Designing a minibinder against a winged helix-turn-helix protein from Nitrosopumilus

The target is an ArnR1-like winged helix-turn-helix domain-containing protein from Nitrosopumilus, and the sequence shown may be only one domain of it.

Target sequence: MYERSKHPRKGKYLNYEKIILEFLIKQEDDVTAVTIRIHTKISKSSFYEVLGRLRYYGYVDWIGEPQDWTSFVGITQKGKNYLKKFLLG

Starting binder design, 89 residues: MSDEELMREAREFIERLLEELNAKYPVKVRLLDVEVKGKQLQAYFEASLNGKSKEVVVVFPKDIEVEEFREYARAAALLIIENVEREFQ

Predicted starting complex, target first:
Amino acid sequence: MYERSKHPRKGKYLNYEKIILEFLIKQEDDVTAVTIRIHTKISKSSFYEVLGRLRYYGYVDWIGEPQDWTSFVGITQKGKNYLKKFLLG
Amino acid sequence: MSDEELMREAREFIERLLEELNAKYPVKVRLLDVEVKGKQLQAYFEASLNGKSKEVVVVFPKDIEVEEFREYARAAALLIIENVEREFQ
């Protein structure tokens, strides 16, 4: 099982979740995991942990195996709703 | 700039970039295609090491600034090399 936590880690991962979702909501279609990492500039270890958490919570669709850098990722409606809470405060 | 011109310019830059990187690294990366899909520019790569290969798509906004495109294309190629080294070494 890919690394994941039942509880968000303090500030660090919450911010990375926001960054990934903000990038994904701007895309017209799904993009590969490596694309997300390039544009968000998150380190490899943090990136795949956070992406896995987003999948676990249902905020992204990520079909590939954990750490599959070539697989496509898309934001879900639940992820869009979650992001609105960050933006509208 | 037309989509055809954008694809041609992107291909030319990426191919020169890959010539440079292929001279430095044991992972060999080649550009299979560049295509416009909606508001996205999609670059298709194949990377190989030790008789094994993997394909990946890297996505850019079609309206990306040239300098930003060049920065992200270089970052993408280096990440592809890094991942393939770890998988196929």

The structures and binding effects described here are all computed, not measured.

The first design carries three edits in the binder's third strand: E55P, V58A and V59L. It ranks far lower than the starting design, which stays the incumbent. Before the edits, the side chain of V59 rests against the target's V31 while its backbone hydrogen-bonds to T35 and H39; V58 and E55 make only light contact. Afterwards the model finds no reliable placement for any of the three. Proline has no backbone N-H to offer and often disrupts strands, so E55P may be to blame, but the edits came together and cannot be separated.

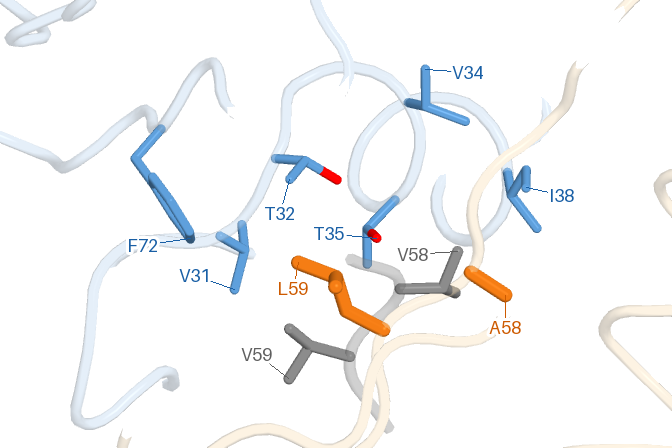
V59L and V58A in the binder, with the old side chains in gray, the new ones in orange, and the target's V31, T32, V34, T35, I38 and F72 in blue. Each close-up shows one of several predicted models, with close polar atoms joined by dashes; the text counts only contacts that most of the models share.

Next comes Q40F, a single edit on the binder's second strand. This design also ranks far lower, and the incumbent is unchanged. Q40 sits lightly against the target's Q27, E28, D29 and V31, a mostly polar and acidic stretch of loop. F40 has no dependable modelled position there. A likely reason is that a large greasy ring finds little to suit it among polar and charged neighbors.

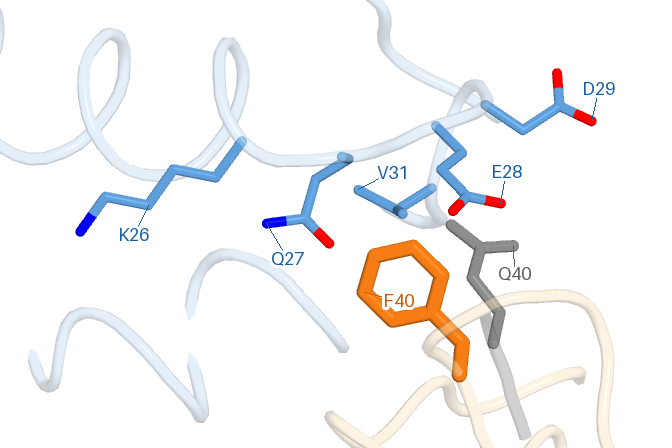
Q40F in the binder, beside the target's K26, Q27, E28, D29 and V31.

The edit R86E falls on the binder's second helix. The design ranks higher and becomes the incumbent. R86 lies near the target's K44, so two positive charges face each other. E86 reverses the binder's charge and forms a salt bridge with K44 in the model, and L79, on the same helix, now also touches the target's R37. Replacing repulsion with attraction is the probable cause of the predicted gain.

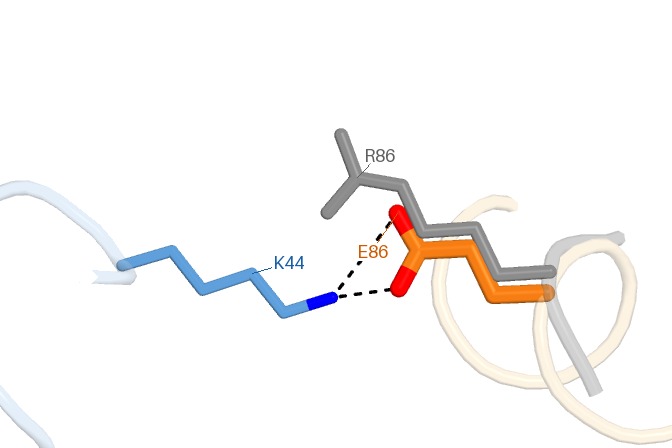
R86E in the binder, facing the target's K44.

N83D, also on the second helix, is tried on the new incumbent. The predicted affinity decreases sharply, and the edit is not kept. N83 rests against the target's W69. D83 keeps that contact and adds modelled salt bridges with the target's R37 and K44, while V56 gains a contact with T32. On paper this looks like an improvement, so the contacts do not explain the drop.

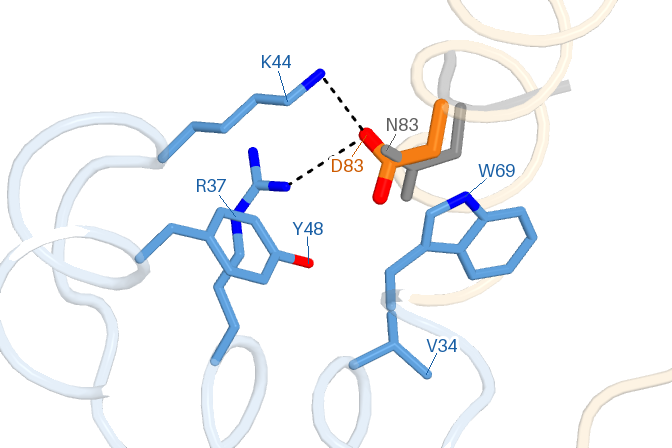
N83D in the binder, with the target's V34, R37, K44, Y48 and W69.

The next design combines Q40H, K54T and N83L. It ranks far lower, and the incumbent stays. H40 keeps the hydrogen bond that Q40 makes to the target's Q27 and presses against that residue as well. L83 still touches W69, as N83 does. T54, however, reaches only W69, where K54 covers both W69 and T70. The shorter, uncharged side chain at 54 may matter, but nothing here isolates it from the other two edits.

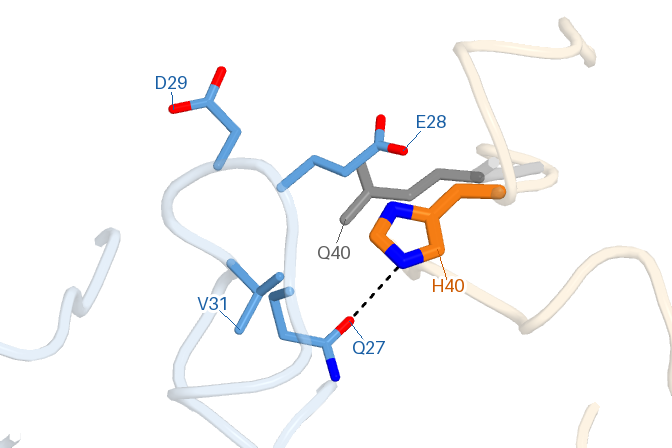
Q40H in the binder, near the target's Q27, E28, D29 and V31.

Q40W puts a different aromatic residue at position 40. The modelled interaction gets much weaker, and the incumbent holds. W40 lies against the target's Q27 but gives up the hydrogen bond Q40 makes to it, and the neighboring K39 loses its backbone hydrogen bond to E28. V57 and V59 pick up contacts with T35, which evidently do not compensate. As with phenylalanine, a bulky ring seems a poor match for this polar loop.

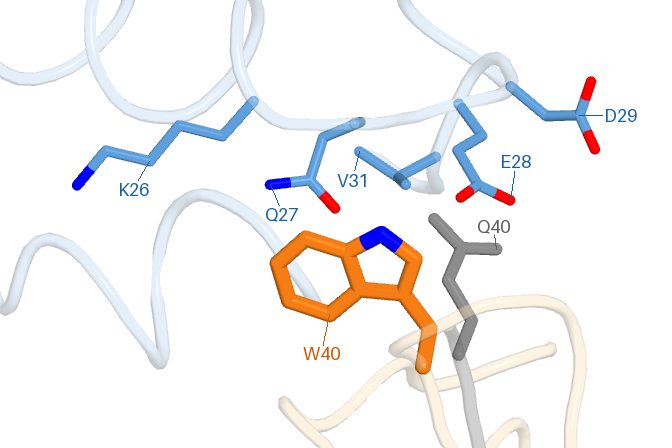
Q40W in the binder, beside the target's K26, Q27, E28, D29 and V31.

Three edits follow in one design: K37P on the first strand, K54G on the third strand and E71P on the second helix. It ranks far lower and is set aside. In the incumbent, K54 lies over the target's W69 and T70, K37 only grazes E28, and E71 has no steady partner. None of the three new residues can be placed with confidence. Proline tends to disturb strands and helices, and glycine removes the whole side chain of K54, so there are several possible causes and no way to choose among them.

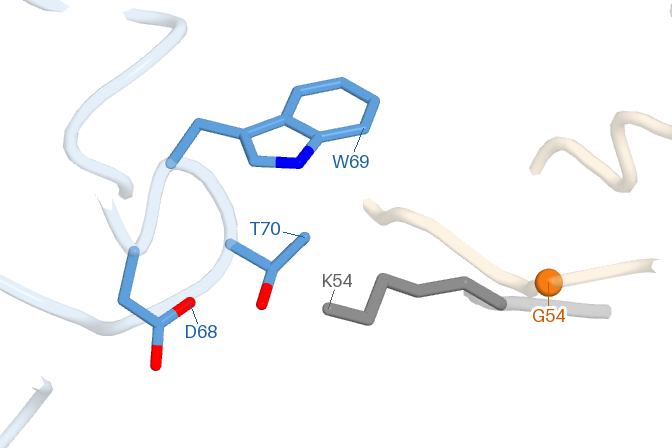
K54G in the binder, with the target's D68, W69 and T70.

K54E tests position 54 alone. The design ranks far lower, leaving the incumbent in place. K54 lies against the target's W69 and T70. E54 keeps T70 but loses W69, and its negative charge now sits close to the target's D68, also negative. Repulsion between like charges is the natural inference, the mirror image of the problem R86 had beside K44.

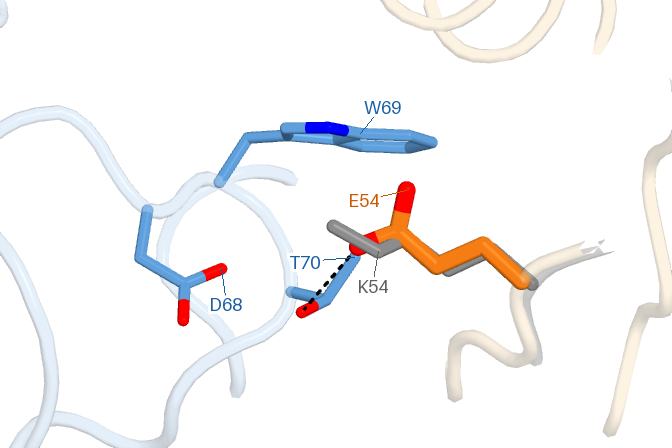
K54E in the binder, near the target's D68, W69 and T70.

The following design changes three residues on the second helix: Y72S, A76Y and L79E. It ranks lower, though not drastically, and the incumbent remains. Y72 covers the target's I38, H39 and K41; S72 has no steady contact at all. Y76 touches T35 as well as I38 and hydrogen-bonds to H39, while E79 forms a salt bridge with R37 and still reaches V34. The new polar contacts do not make up for whatever is lost. The loss of Y72's broad contact may contribute, but the edits are not separated.

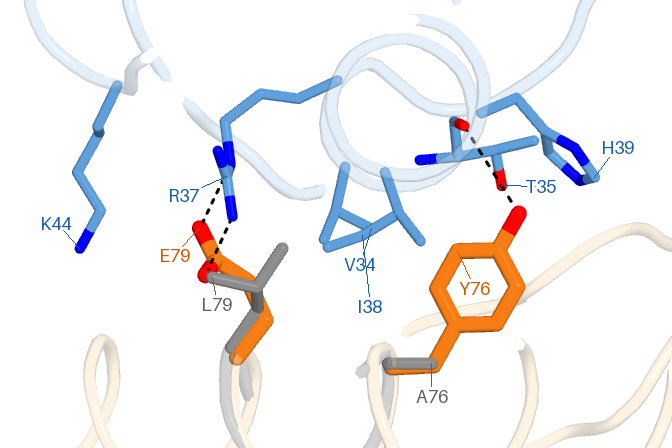
L79E and A76Y in the binder, with the target's V34, T35, R37, I38, H39 and K44.

Y72L changes position 72 by itself. The design ranks higher and is the new incumbent. Y72 touches the target's I38, H39 and K41, whereas L72 concentrates on I38, and Q40 loses its hydrogen bond to Q27 elsewhere. The contact list gets shorter, so it does not account for the gain directly. One inference is that a purely greasy side chain is a better partner for greasy I38 than one carrying a polar hydroxyl.

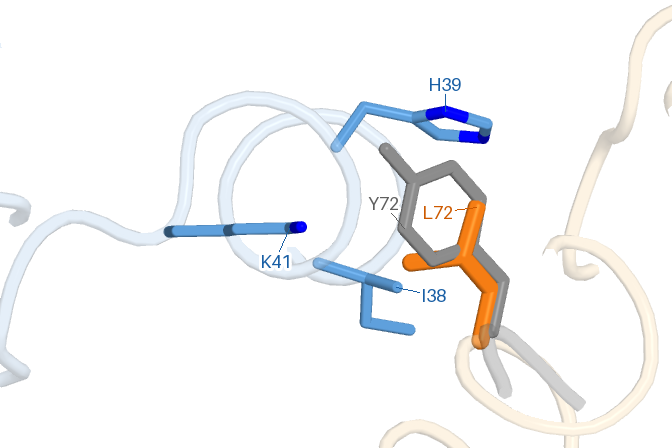
Y72L in the binder, facing the target's I38, H39 and K41.

E71A alters the residue next door on the helix. The predicted affinity decreases, and the incumbent stays. E71 makes only slight contact with the target's K41, and A71 makes none that lasts. Even a loose attraction between opposite charges may be worth keeping, which would fit this moderate loss.

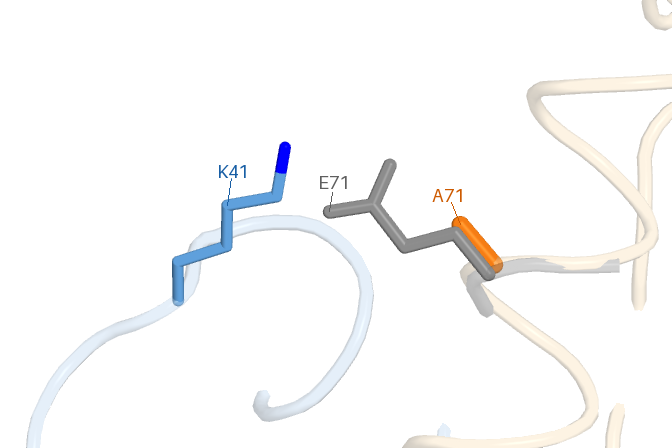
E71A in the binder, near the target's K41.

V58I, E86K and E87N are combined in the next design. It ranks far lower and is dropped. I58 gains firmer contact with the target's V34 and I38. K86, though, swaps the salt bridge with K44 for a clash of like charges, and N87 loses the hydrogen bond that E87 makes to W69. The return of positive charge beside K44 is a plausible contributor, given what R86E did, but the share of each edit is unknown.

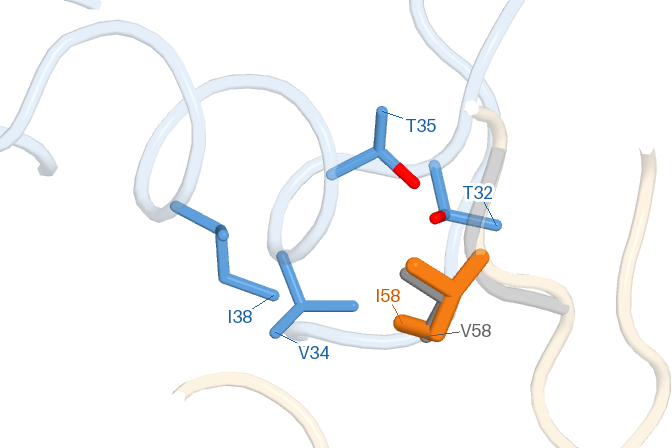
V58I in the binder, with the target's T32, V34, T35 and I38.

K54E is tried again, now on the incumbent that carries L72. The design still ranks far lower, and the incumbent is retained. Here K54 forms a salt bridge with the target's D68 as well as covering W69 and T70. With E54 the model no longer gives a trustworthy pose. Turning an attraction to D68 into a repulsion is again the simplest reading.

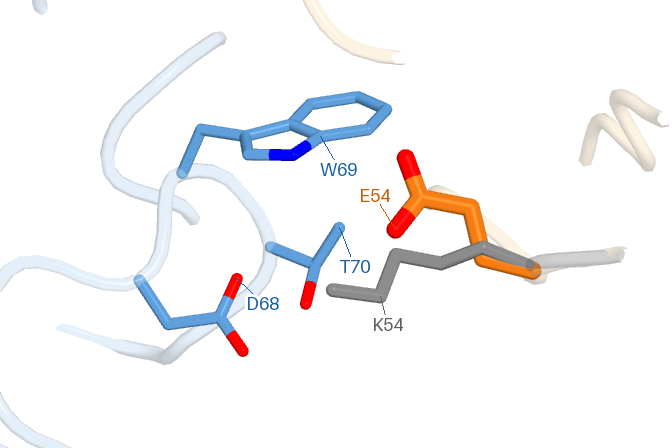
K54E in the binder, laid onto the earlier design's pose, near the target's D68, W69 and T70.

A76F enlarges a small residue on the second helix. The modelled interaction becomes far weaker, and the edit is not carried forward. A76 touches the target's I38; F76 reaches V34, T35 and I38, and other contacts appear at Q40 and V59. More contact therefore comes with a much poorer ranking, which the contacts cannot explain. Perhaps the ring is simply too large for the space alanine occupies.

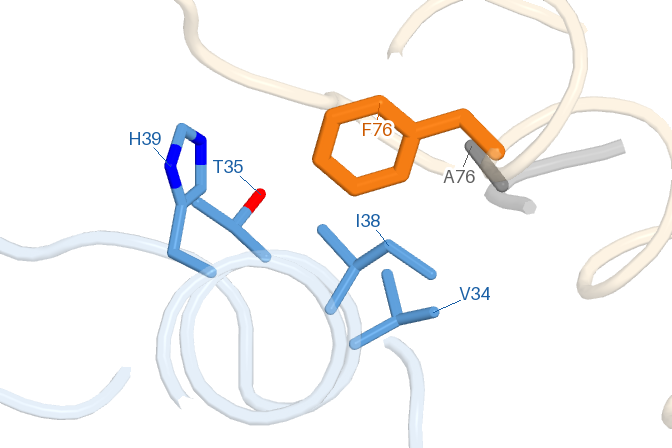
A76F in the binder, against the target's V34, T35, I38 and H39.

The next design brings together K39Q in a loop and K54R and V59F on the third strand. It ranks higher and takes over as the incumbent. Q39 repeats what K39 does, including its backbone hydrogen bond to the target's E28. R54 keeps the salt bridge with D68 and the contact with W69, and hydrogen-bonds to T70. F59 retains the backbone hydrogen bonds to T35 and H39 while its side chain spreads from V31 to T35 and F72; V57 gives up its own contact with F72. The larger greasy surface at 59 may help, but the credit belongs to the three edits jointly.

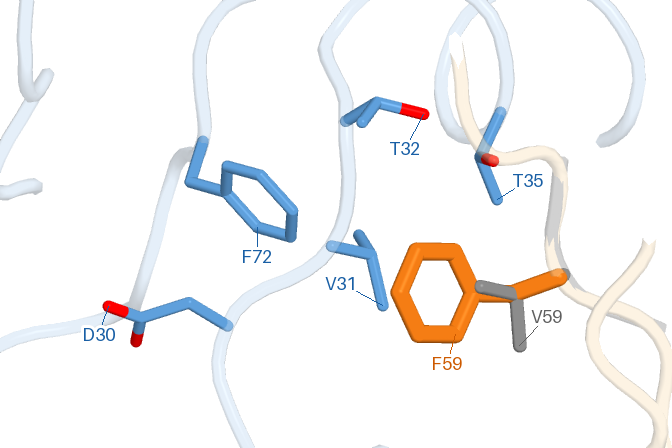
V59F in the binder, with the target's D30, V31, T32, T35 and F72.

R54N returns to position 54. The design ranks far lower, and the incumbent keeps its place. R54 holds D68 by a salt bridge, lies against W69 and hydrogen-bonds to T70. N54 has no reliable pose. Asparagine is shorter and uncharged, so it cannot replace the salt bridge, which probably explains much of the loss.

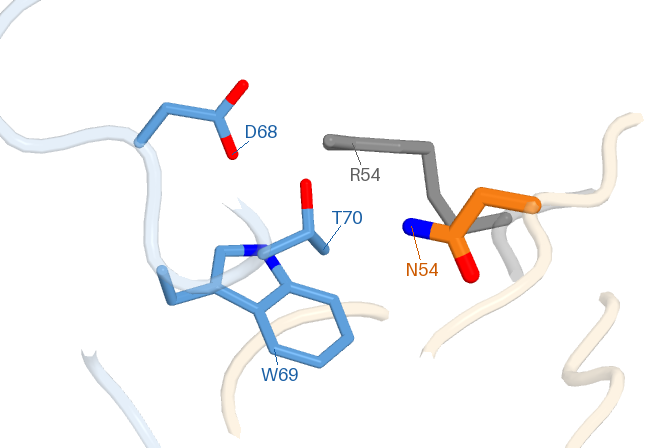
R54N in the binder, laid onto the earlier design's pose, near the target's D68, W69 and T70.

N83D gets a second test, this time on the updated incumbent. The design ranks about level, so the edit is not adopted. The modelled changes match those seen before: D83 stays against the target's W69 and adds salt bridges with R37 and K44, and V56 again touches T32. The same contacts accompanied a large drop earlier, so the effect appears to depend on the rest of the binder, in a way the contacts do not reveal.

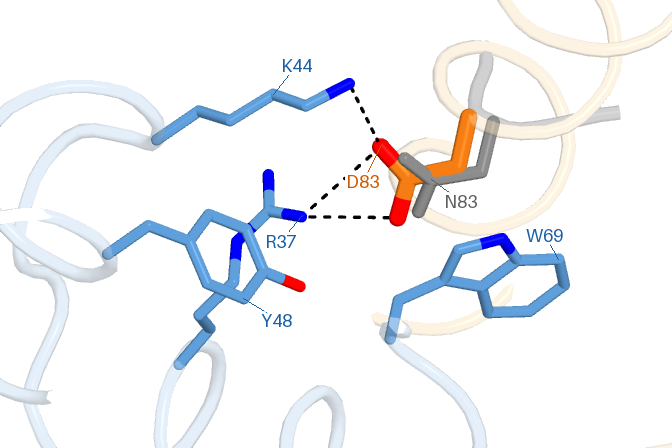
N83D in the binder, with the target's R37, K44, Y48 and W69.

Q40R places a long, positively charged side chain at position 40. Its ranking is practically the same as the incumbent's, which stays. Q40 only skims the target's Q27, E28 and V31. R40 lies against D29, and its side chain hydrogen-bonds to the backbone of D29 and D30. A positive charge is at home beside this acidic loop, yet the extra contacts bring no predicted benefit.

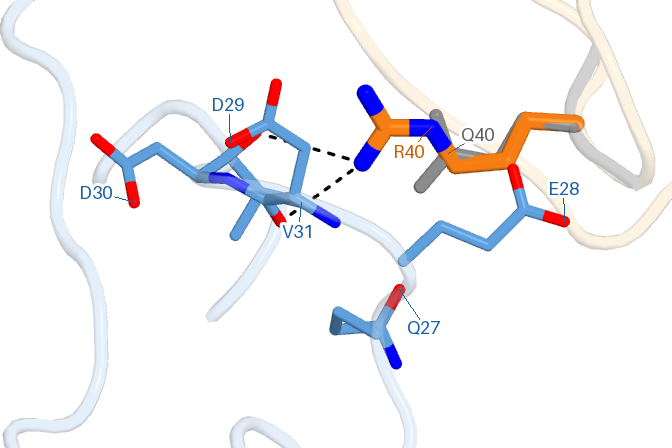
Q40R in the binder, beside the target's Q27, E28, D29, D30 and V31.

V57S is an edit in the middle of the third strand. The design ranks lower, and the incumbent stands. V57 and S57 both make a backbone hydrogen bond to the target's T32, so the main listed contact survives. The loss may instead reflect replacing a greasy side chain with a small polar one.

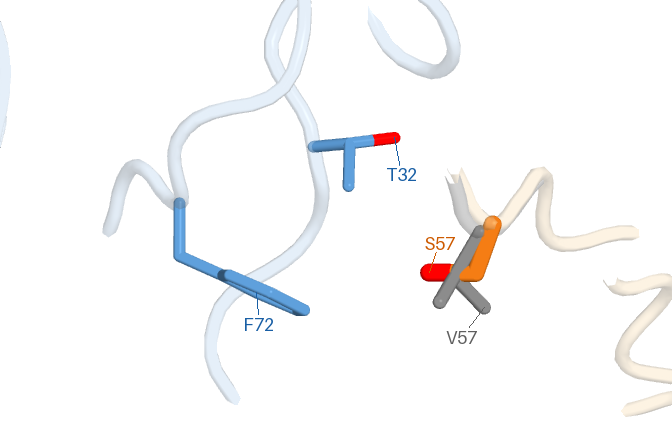
V57S in the binder, near the target's T32 and F72.

The overall best is therefore the design that introduced K39Q, K54R and V59F on top of R86E and Y72L. It ranks far higher than the starting design.

Final binder design: MSDEELMREAREFIERLLEELNAKYPVKVRLLDVEVKGQQLQAYFEASLNGKSREVVVFFPKDIEVEEFRELARAAALLIIENVEEEFQ

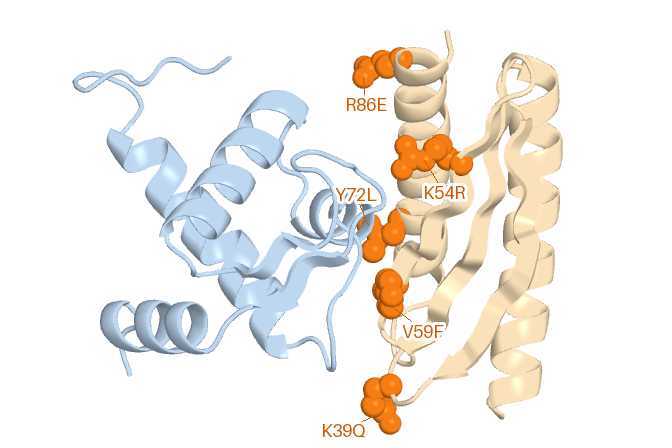
The whole final complex, with the target in pale blue, the binder in pale orange, and the side chains that differ from the start as orange spheres.

Taken together, the predictions favor a binder that matches this target's charges and covers its greasy patches with side chains of the right size. At position 54, beside the target's D68, W69 and T70, they favor a long, positively charged residue: glutamate fails twice and asparagine once, while arginine's edge over lysine is untested on its own. At 86, next to K44, they favor a negative charge, and at 71 glutamate beats alanine near K41.

Along the helix, 72 does best with leucine against I38, and 76 is best left as alanine, since phenylalanine there is costly. L79 reaches V34, R37 and I38 in the final model. On the third strand, valine is preferred to serine at 57, and phenylalanine at 59 belongs to a successful set, though its own share is unproven. V56, I80 and V84 all lie against W69 and were never varied, so their importance is only suggested by contact.

Position 40, by the loop from Q27 to V31, tolerates glutamine or arginine but not phenylalanine or tryptophan. At 83, asparagine is the safe choice, because aspartate ranges from harmful to neutral depending on the background. Proline in a strand or helix is best avoided, although it was only ever tried alongside other edits. Finally, extra modelled contacts alone are a weak guide: several designs gained them and still ranked no higher.